# Designing a nanobody against a DjlA-domain protein

The target is a co-chaperone DjlA N-terminal domain-containing protein from a Gammaproteobacteria bacterium, possibly a single domain of it. Its site is mostly helical, mixing hydrophobic side chains with polar and charged ones.

Target sequence: MQLMEPGYLEGKSRSARAMRDLFIAGAILIAEADRGITEKERAVLKGFLGEAYAIDKLDSARLATLLPQRITDVKNETAFSQRMQVIRDLCLVASADKPVATGEVLVLNRIAEGLEVPLSFVEQSLDIPSDLD

Starting nanobody: QVQLVESGGGLVQAGGSLRLSCAASGFKFSNNVFAWYRQAPGKEREWVAAIFPLGRFRRYADSVKGRFTISRDNAKNTVYLQMNSLKPEDTAVYYCNVAVLDSDLRLKEYWGQGTQVTVSA

Predicted starting complex, target first:
């Protein structure tokens, strides 16, 4: 399965910016929950975000502090289906290195709870058949 | 303060069953992963099973698949390990483990004291 770039990464609307900001924070926090970002995860993120984004300068502790506000921003700017889209996209990032690690699931659940996306949706999205591997 | 208390260990004949329990206290969220590990005499501690927050997503070591079942009761912050068709090779101290996120969203683990399981031939 080929990873598709989310449309909000290039959008300029308030909703697109909110979704992008949460996706970036979520992806970094997911990758660093158990261990630092792997080169495989870094490559996936650079593919999503482009070279202009200074991923190497993102601080996970600082992003953790920003996460509640970024979750709130998405809730305020988007519909439920868009919130589910961000969660699914984050699940695809987490699934890049198999099997999905404990910390990755826990960070996903934190974000999904804040977005009011059912945790069963997270588990279904991560339980995608091994054709993602 | 996070505390994990295992119970349910004991002596059982090969082919028998035991049910281990781990009661957890000291954390406020259900967003945690419980696991069981075991350590036989003279061997390193090994992972046995894990259960994710909703209880649907479960993982097992190959040596116990089909014989052991992990489950959880989120209202009680308690995890269980049902051990069937026990073998002498299952003899070990069994440890409960819980993984949670700290304030930096990094994984942090806590361990119980262990409960002895002895399977006689």
């Amino acid at each position: 399965m080929q990873l598709m770039e989310p449309g909000y990464l290039e959008g300029k609307s308030r909703s697109a910016r909110a979704m992008r900001d949460l996706f970036i924070a979520g992806a970094i926090l997911i990758a660093e929950a158990d261990r630092g970002i792997t080169e495989k995860e870094r490559a996936v993120l650079k593919g999503f975000l482009g070279e202009a984004y200074a991923i190497d300068k993102l601080d996970s502790a600082r992003l953790a502090t920003l996460l509640p506000q970024r979750i709130t921003d998405v809730k305020n700017e988007t519909a439920f289906s868009q919130r589910m889209q961000v969660i699914r996209d984050l699940c695809l990032v987490a699934s890049a290195d198999k099997p999905v690690a404990t910390g990755e699931v826990l960070v996903l659940n934190r974000i999904a709870e804040g977005l009011e996306v059912p945790l069963s949706f997270v588990e279904q999205s991560l339980d995608i058949p091994s054709d993602l591997d | 303060q996070v505390q994990l208390v295992e119970s349910g260990g004991g002596l059982v004949q090969a082919g028998g069953s035991l049910r281990l329990s781990c009661a957890a206290s000291g954390f406020k969220f259900s967003n945690n992963v419980f696991a069981w590990y075991r350590q036989a005499p003279g061997k390193e501690r090994e992972w046995v099973a894990a259960i994710f927050p909703l209880g649907r997503f479960r993982r097992y070591a190959d040596s116990v698949k089909g014989r052991f079942t992990i489950s959880r009761d989120n209202a009680k912050n308690t995890v269980y390990l049902q051990m069937n068709s026990l073998k002498p090779e299952d003899t070990a101290v069994y440890y409960c483990n819980v993984a949670v996120l700290d304030s930096d969203l990094r994984l942090k683990e806590y361990w119980g004291q262990g409960t002895q399981v002895t399977v006689s031939a």

All structures and outcomes here are computed, and none has been tested experimentally. Numbering runs sequentially along each chain, without an antibody scheme. Target residues are marked as such, and all others belong to the nanobody. Each variant is made from the parent, the best design so far.

## 1. A99Q/E109K

In CDR3, A99 grazes target T102 and L106, while E109 has no stable contact. What does A99Q/E109K do?

Prediction: Predicted affinity is higher, and both mutations are kept. Q99 rests against target T102, and F57 and L107 gain contacts with target I128 and G103 respectively, although R59 loses its hydrogen bond to target V100. Glutamine's longer reach may help, but its effect cannot be separated from that of K109, which still lacks a partner.

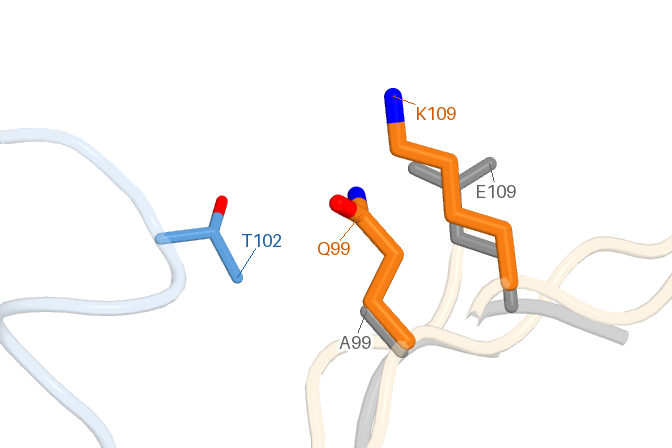
A99Q/E109K near target T102, with old side chains gray, new ones orange and the target blue. These views use one predicted model apiece and draw its polar contacts as dashes; the discussion ignores those that don't recur across predictions.

## 2. P53L/L101P/D104Y

L101 in CDR3 lies against target L106 and V107. P53 in CDR2 brushes target L106 and N109, and D104 in CDR3 brushes target A64. How does P53L/L101P/D104Y fare?

Prediction: It is predicted to impair binding severely, and no reliable pose emerges. Proline may remove leucine's hydrophobic contact and distort CDR3, though either bulky replacement could also contribute.

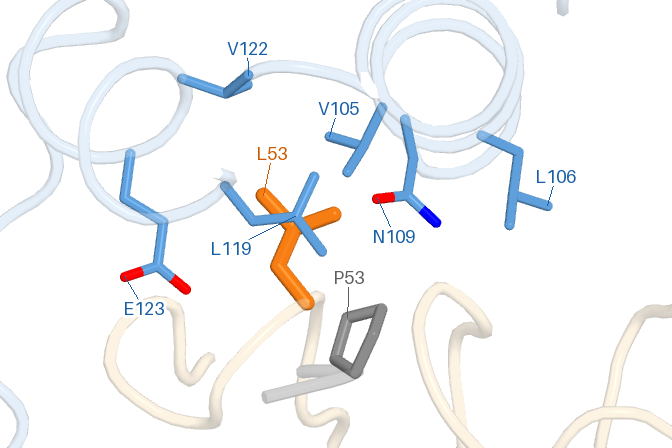
P53L beside target V105, L106, N109 and L119.

## 3. F57Y/S103P/L105Y

F57 in CDR2 contacts target I128. In CDR3, S103 skims target A64, and L105 meets target L29 and A64. What follows from F57Y/S103P/L105Y?

Prediction: This variant has higher predicted affinity and becomes the parent. Y105 keeps leucine's contacts and extends to target L67, V107 and R110. Y57 hydrogen-bonds to the backbone of target E123. P103 only grazes target R110, but the backbones of L101 and D102 now hydrogen-bond to that arginine. Broader coverage by the ring and a better-placed loop are both plausible reasons.

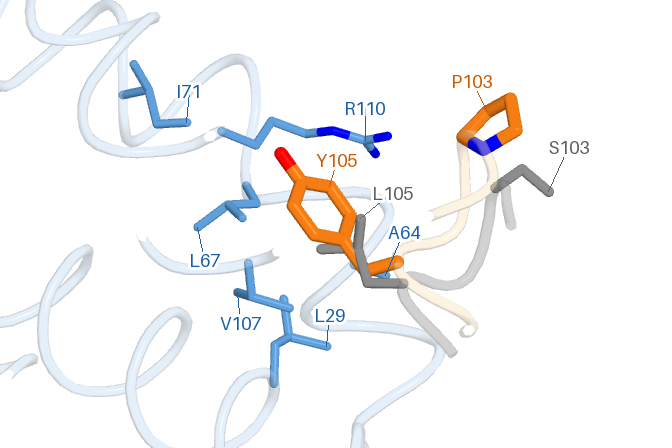
S103P/L105Y with target L29, A64, L67, V107 and R110.

## 4. N32Y/G55N/L107I

N32 in CDR1 lightly touches target L106, G55 in CDR2 has no lasting contact, and L107 in CDR3 sits on target T102 and G103. What is expected of N32Y/G55N/L107I?

Prediction: The mutations are predicted to improve binding and carry forward. The backbones of N55 and R56 hydrogen-bond to target E123, while P53 and L54 gain contact with target V105. Y32 remains peripheral, and I107 keeps only target G103. The gains cluster in CDR2, suggesting that this loop sits better.

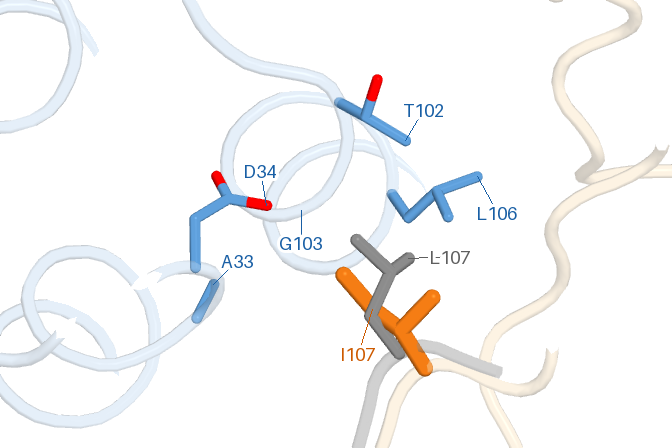
L107I among target A33, T102, G103 and L106.

## 5. F52Y/D104R/Y105R

F52 in CDR2 covers target T102 and V105, and D104 brushes target A64. Y105 spans target L29, A64, L67, V107 and R110. How does F52Y/D104R/Y105R compare?

Prediction: Predicted affinity is far lower, with no trustworthy pose. Arginine at 105 probably suits a largely hydrophobic patch beside positive target R110 poorly, although it is not tested alone.

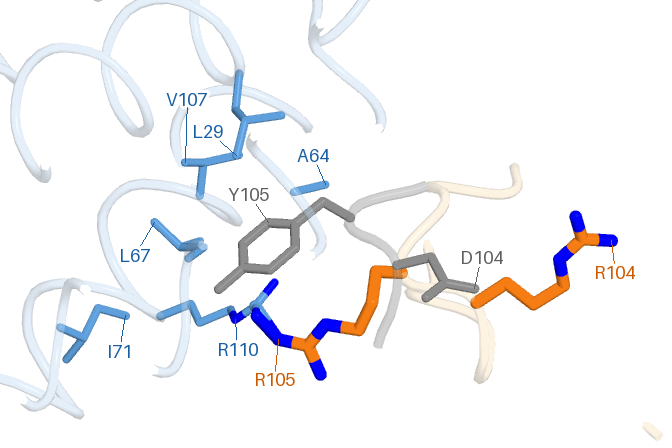
D104R/Y105R with target L29, A64, L67 and R110.

## 6. L54N/Y57H

L54 in CDR2 contacts target V105, V122 and E123. In the current parent, Y57 lies against target V100, V105 and I128 and hydrogen-bonds to the backbone of target V100. What happens with L54N/Y57H?

Prediction: The pair is predicted to impair binding greatly. N54 only skims target L119 and E123. H57 keeps target I128 and hydrogen-bonds to target E123, but both mutated residues, along with P53, leave target V105. The new polar contact may not repay the lost hydrophobic packing.

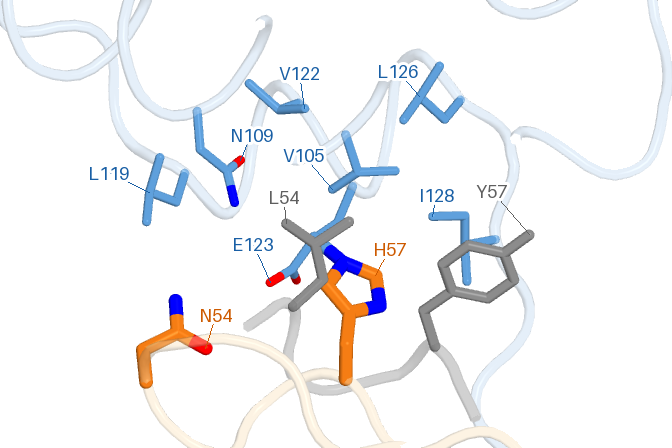
L54N/Y57H near target V105, L119, E123 and I128.

## 7. Y57H/R59P/Q99K/P103A

Y57 contacts target V100, V105 and I128, and its CDR2 neighbor R59 meets target P99. Q99 rests on target T102, and P103 grazes target R110. What does Y57H/R59P/Q99K/P103A do?

Prediction: The variant has much lower predicted affinity, and its placement is uncertain. Proline could disturb the strand at 59, and histidine offers less surface than tyrosine, but the cause cannot be singled out.

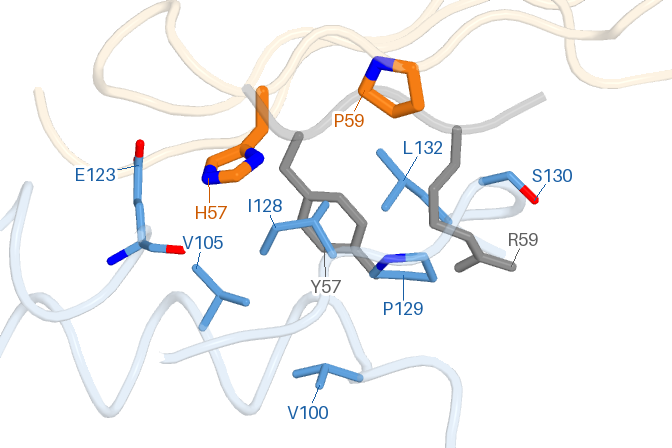
Y57H/R59P with target V100, V105, E123 and I128.

## 8. L54A/Y57K/R59D

L54 and Y57 share target V105, among other contacts, while R59 leans on target P99. Where does L54A/Y57K/R59D lead?

Prediction: Predicted affinity is again far lower, without a dependable pose. Shortening leucine and exchanging a ring for a charge plausibly strips CDR2 of hydrophobic contact, and the charge reversal at 59 may add to the cost.

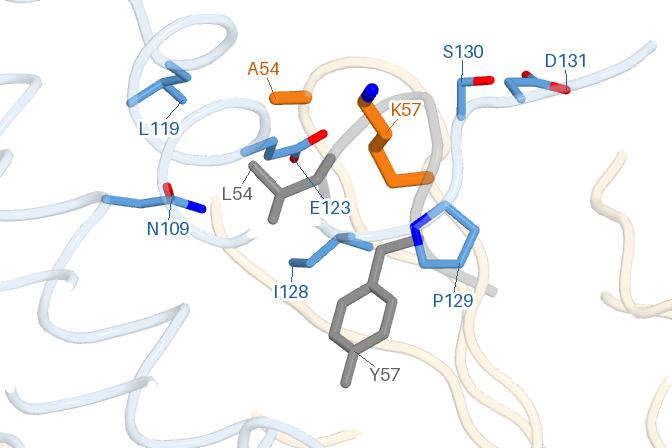
L54A/Y57K near target L119, E123 and I128.

## 9. N31T/P103L

N31 in CDR1 touches target L106 and hydrogen-bonds to its backbone and to target N109. P103 has marginal contact with target R110. How does N31T/P103L fare?

Prediction: These mutations are predicted to impair binding sharply, leaving the pose unresolved. Threonine may miss asparagine's hydrogen bonds, or losing proline may loosen CDR3.

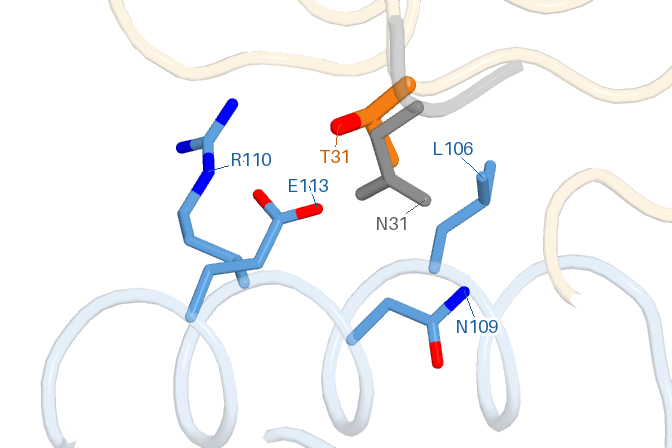
N31T laid onto the parent's pose, beside target L106, N109 and R110.

## 10. F52S/Y57V/R59F

The rings of F52 and Y57 together cover target V100, T102, V105 and I128, and R59 meets target P99. What results from F52S/Y57V/R59F?

Prediction: Predicted affinity is much lower. S52 hydrogen-bonds to target E123, V57 scarcely reaches target E123 and L126, and F59 settles on target V100, A101 and T102. A ring at 59 apparently cannot replace those removed from around target V105.

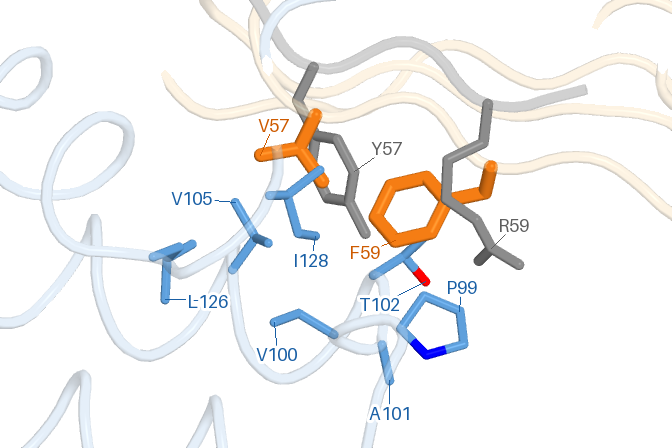
Y57V/R59F with target V100, A101, T102, V105 and L126.

## 11. L54M/V100Y

L54 contacts target V105, V122 and E123, while the nanobody's V100, in CDR3, brushes target L106. What is expected of L54M/V100Y?

Prediction: The pair is predicted to impair binding substantially. M54 meets target V105, L119 and E123, and Y100 stays marginal. Y57 loses its hydrogen bond to target V100, and P53 leaves target V105, but these modest changes do not readily explain so large a drop.

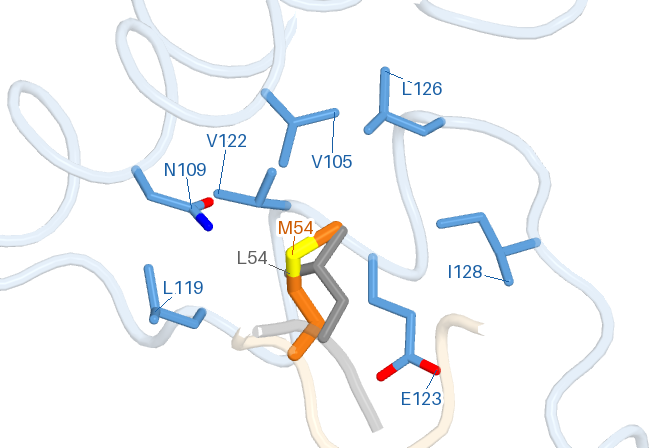
L54M among target V105, L119, V122 and E123.

## 12. Y32R/L54A

Y32 just reaches target L106, and L54 lies against target V105, V122 and E123. How does Y32R/L54A compare?

Prediction: Its predicted affinity is far lower than the parent's, and no pose is convincing. Alanine may leave a gap in this binding arrangement, or arginine may unsettle CDR1.

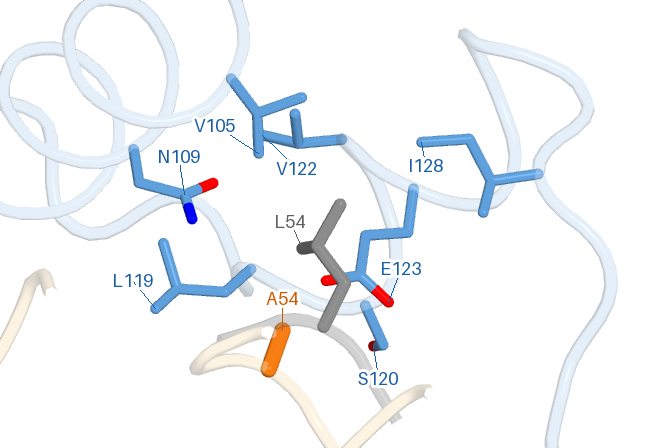
L54A near target V105, L119, V122 and E123.

## 13. V33A/L54P/D102M/D104A

V33 in CDR1 contacts target T102 and L106, and L54 meets target V105, V122 and E123. The D102 backbone hydrogen-bonds to target R110, and D104 skims target A64. What does V33A/L54P/D102M/D104A do?

Prediction: It is predicted to improve binding and becomes the parent. The pose shifts: framework W47 now touches target P99 and hydrogen-bonds to target T102, while F52 reaches target L106. A33 keeps target L106, A104 remains marginal, P54 and M102 have no stable contacts, and N31 loses its contacts. The smaller residue at 33 or a reshaped CDR2 may permit a seating that no longer needs L54. Removing two negative charges could also help.

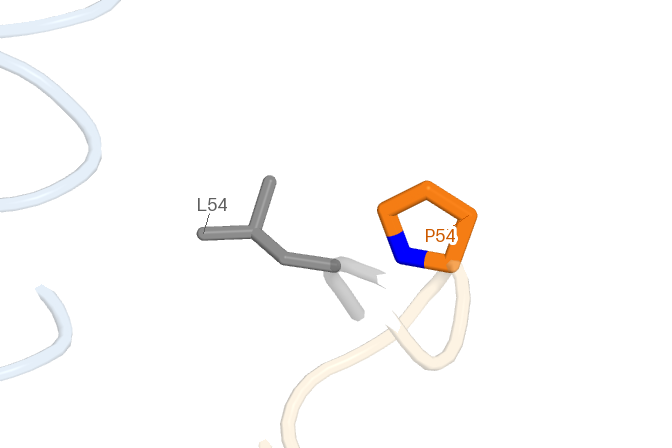
L54P, with the previous nanobody laid onto the new pose and no target residue near enough to draw.

## 14. Y32D/A33T/R59M/R106P

Y32 grazes target L106, and A33 rests against it. R59 and CDR3's R106 hydrogen-bond to the backbones of target V100 and E32 respectively. What follows from Y32D/A33T/R59M/R106P?

Prediction: Predicted affinity is far lower, and the complex cannot be placed reliably. Neither methionine nor proline can donate arginine's side-chain hydrogen bonds, a possible cause alongside crowding at 33.

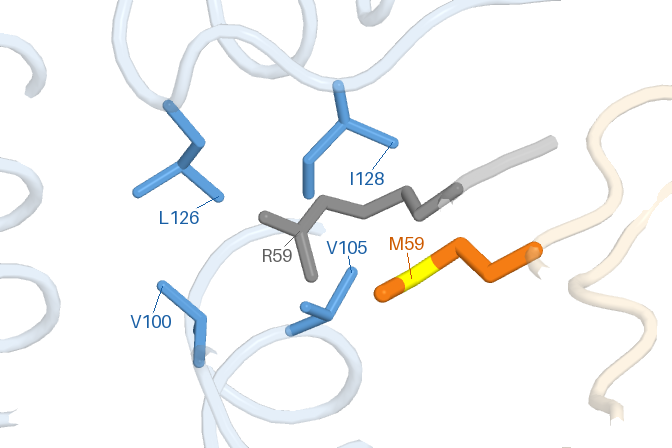
R59M with target V100, V105, L126 and I128.

## 15. Y32L/Y105R/R106G

Y32 brushes target L106, Y105 covers target L29, A64 and L67, and R106 hydrogen-bonds to the backbone of target E32. How does Y32L/Y105R/R106G fare?

Prediction: It is predicted to impair binding severely, with no credible pose. As in variant 5, a charge replaces the ring on a hydrophobic patch, which is probably costly. Glycine may also make CDR3 too flexible.

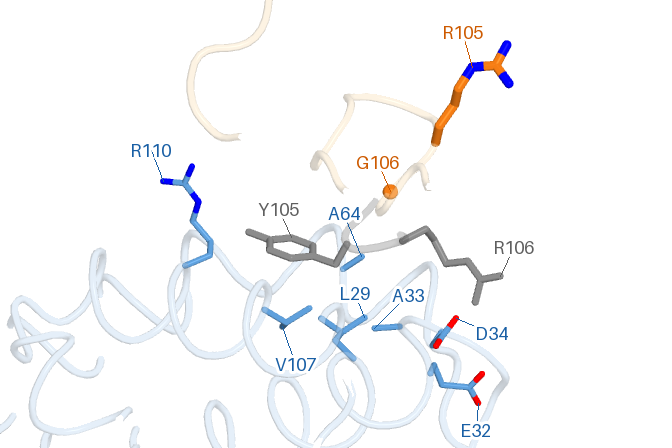
Y105R/R106G laid onto the parent's pose, near target L29, E32, A64 and R110.

## The best design and its interface

Variant 13 is the best overall, with far higher predicted affinity than the start. It combines the mutations of variants 1, 3, 4 and 13, and its interface is modelled with confidence.

Final nanobody: QVQLVESGGGLVQAGGSLRLSCAASGFKFSNYAFAWYRQAPGKEREWVAAIFPPNRYRRYADSVKGRFTISRDNAKNTVYLQMNSLKPEDTAVYYCNVQVLMPAYRIKKYWGQGTQVTVSA

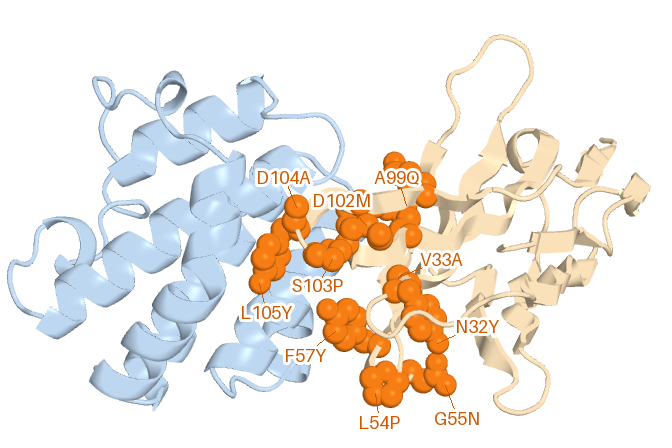
The final complex, with the target pale blue, the nanobody pale orange and side chains that differ from the start as orange spheres.

The predictions favor hydrophobic coverage of the target's helices. Aromatic rings suit three positions: F52 on target T102, V105 and L106; Y57 on target V105, N109, L119 and E123; and Y105 on target L29, A64 and L67. Small A33 and the larger aliphatic L101 and I107 gather around target L106.

They also favor polar links around this core. R59, Q99 and R106 offer long hydrogen-bond donors to the backbones of target V100, G103 and E32 respectively, and the I107 backbone pairs with that of target A33. W47 hydrogen-bonds to target T102 and Y57 to target N109, while K109 forms a salt bridge with target D34.

The predictions disfavor variants with arginine at 105, small or charged replacements at 52 and 57, or proline at 59, 101 or 106. The contacts of N31 and L54 appear to depend on the pose, since the final design does without them. Every variant combines mutations, so these preferences for individual positions remain inferences.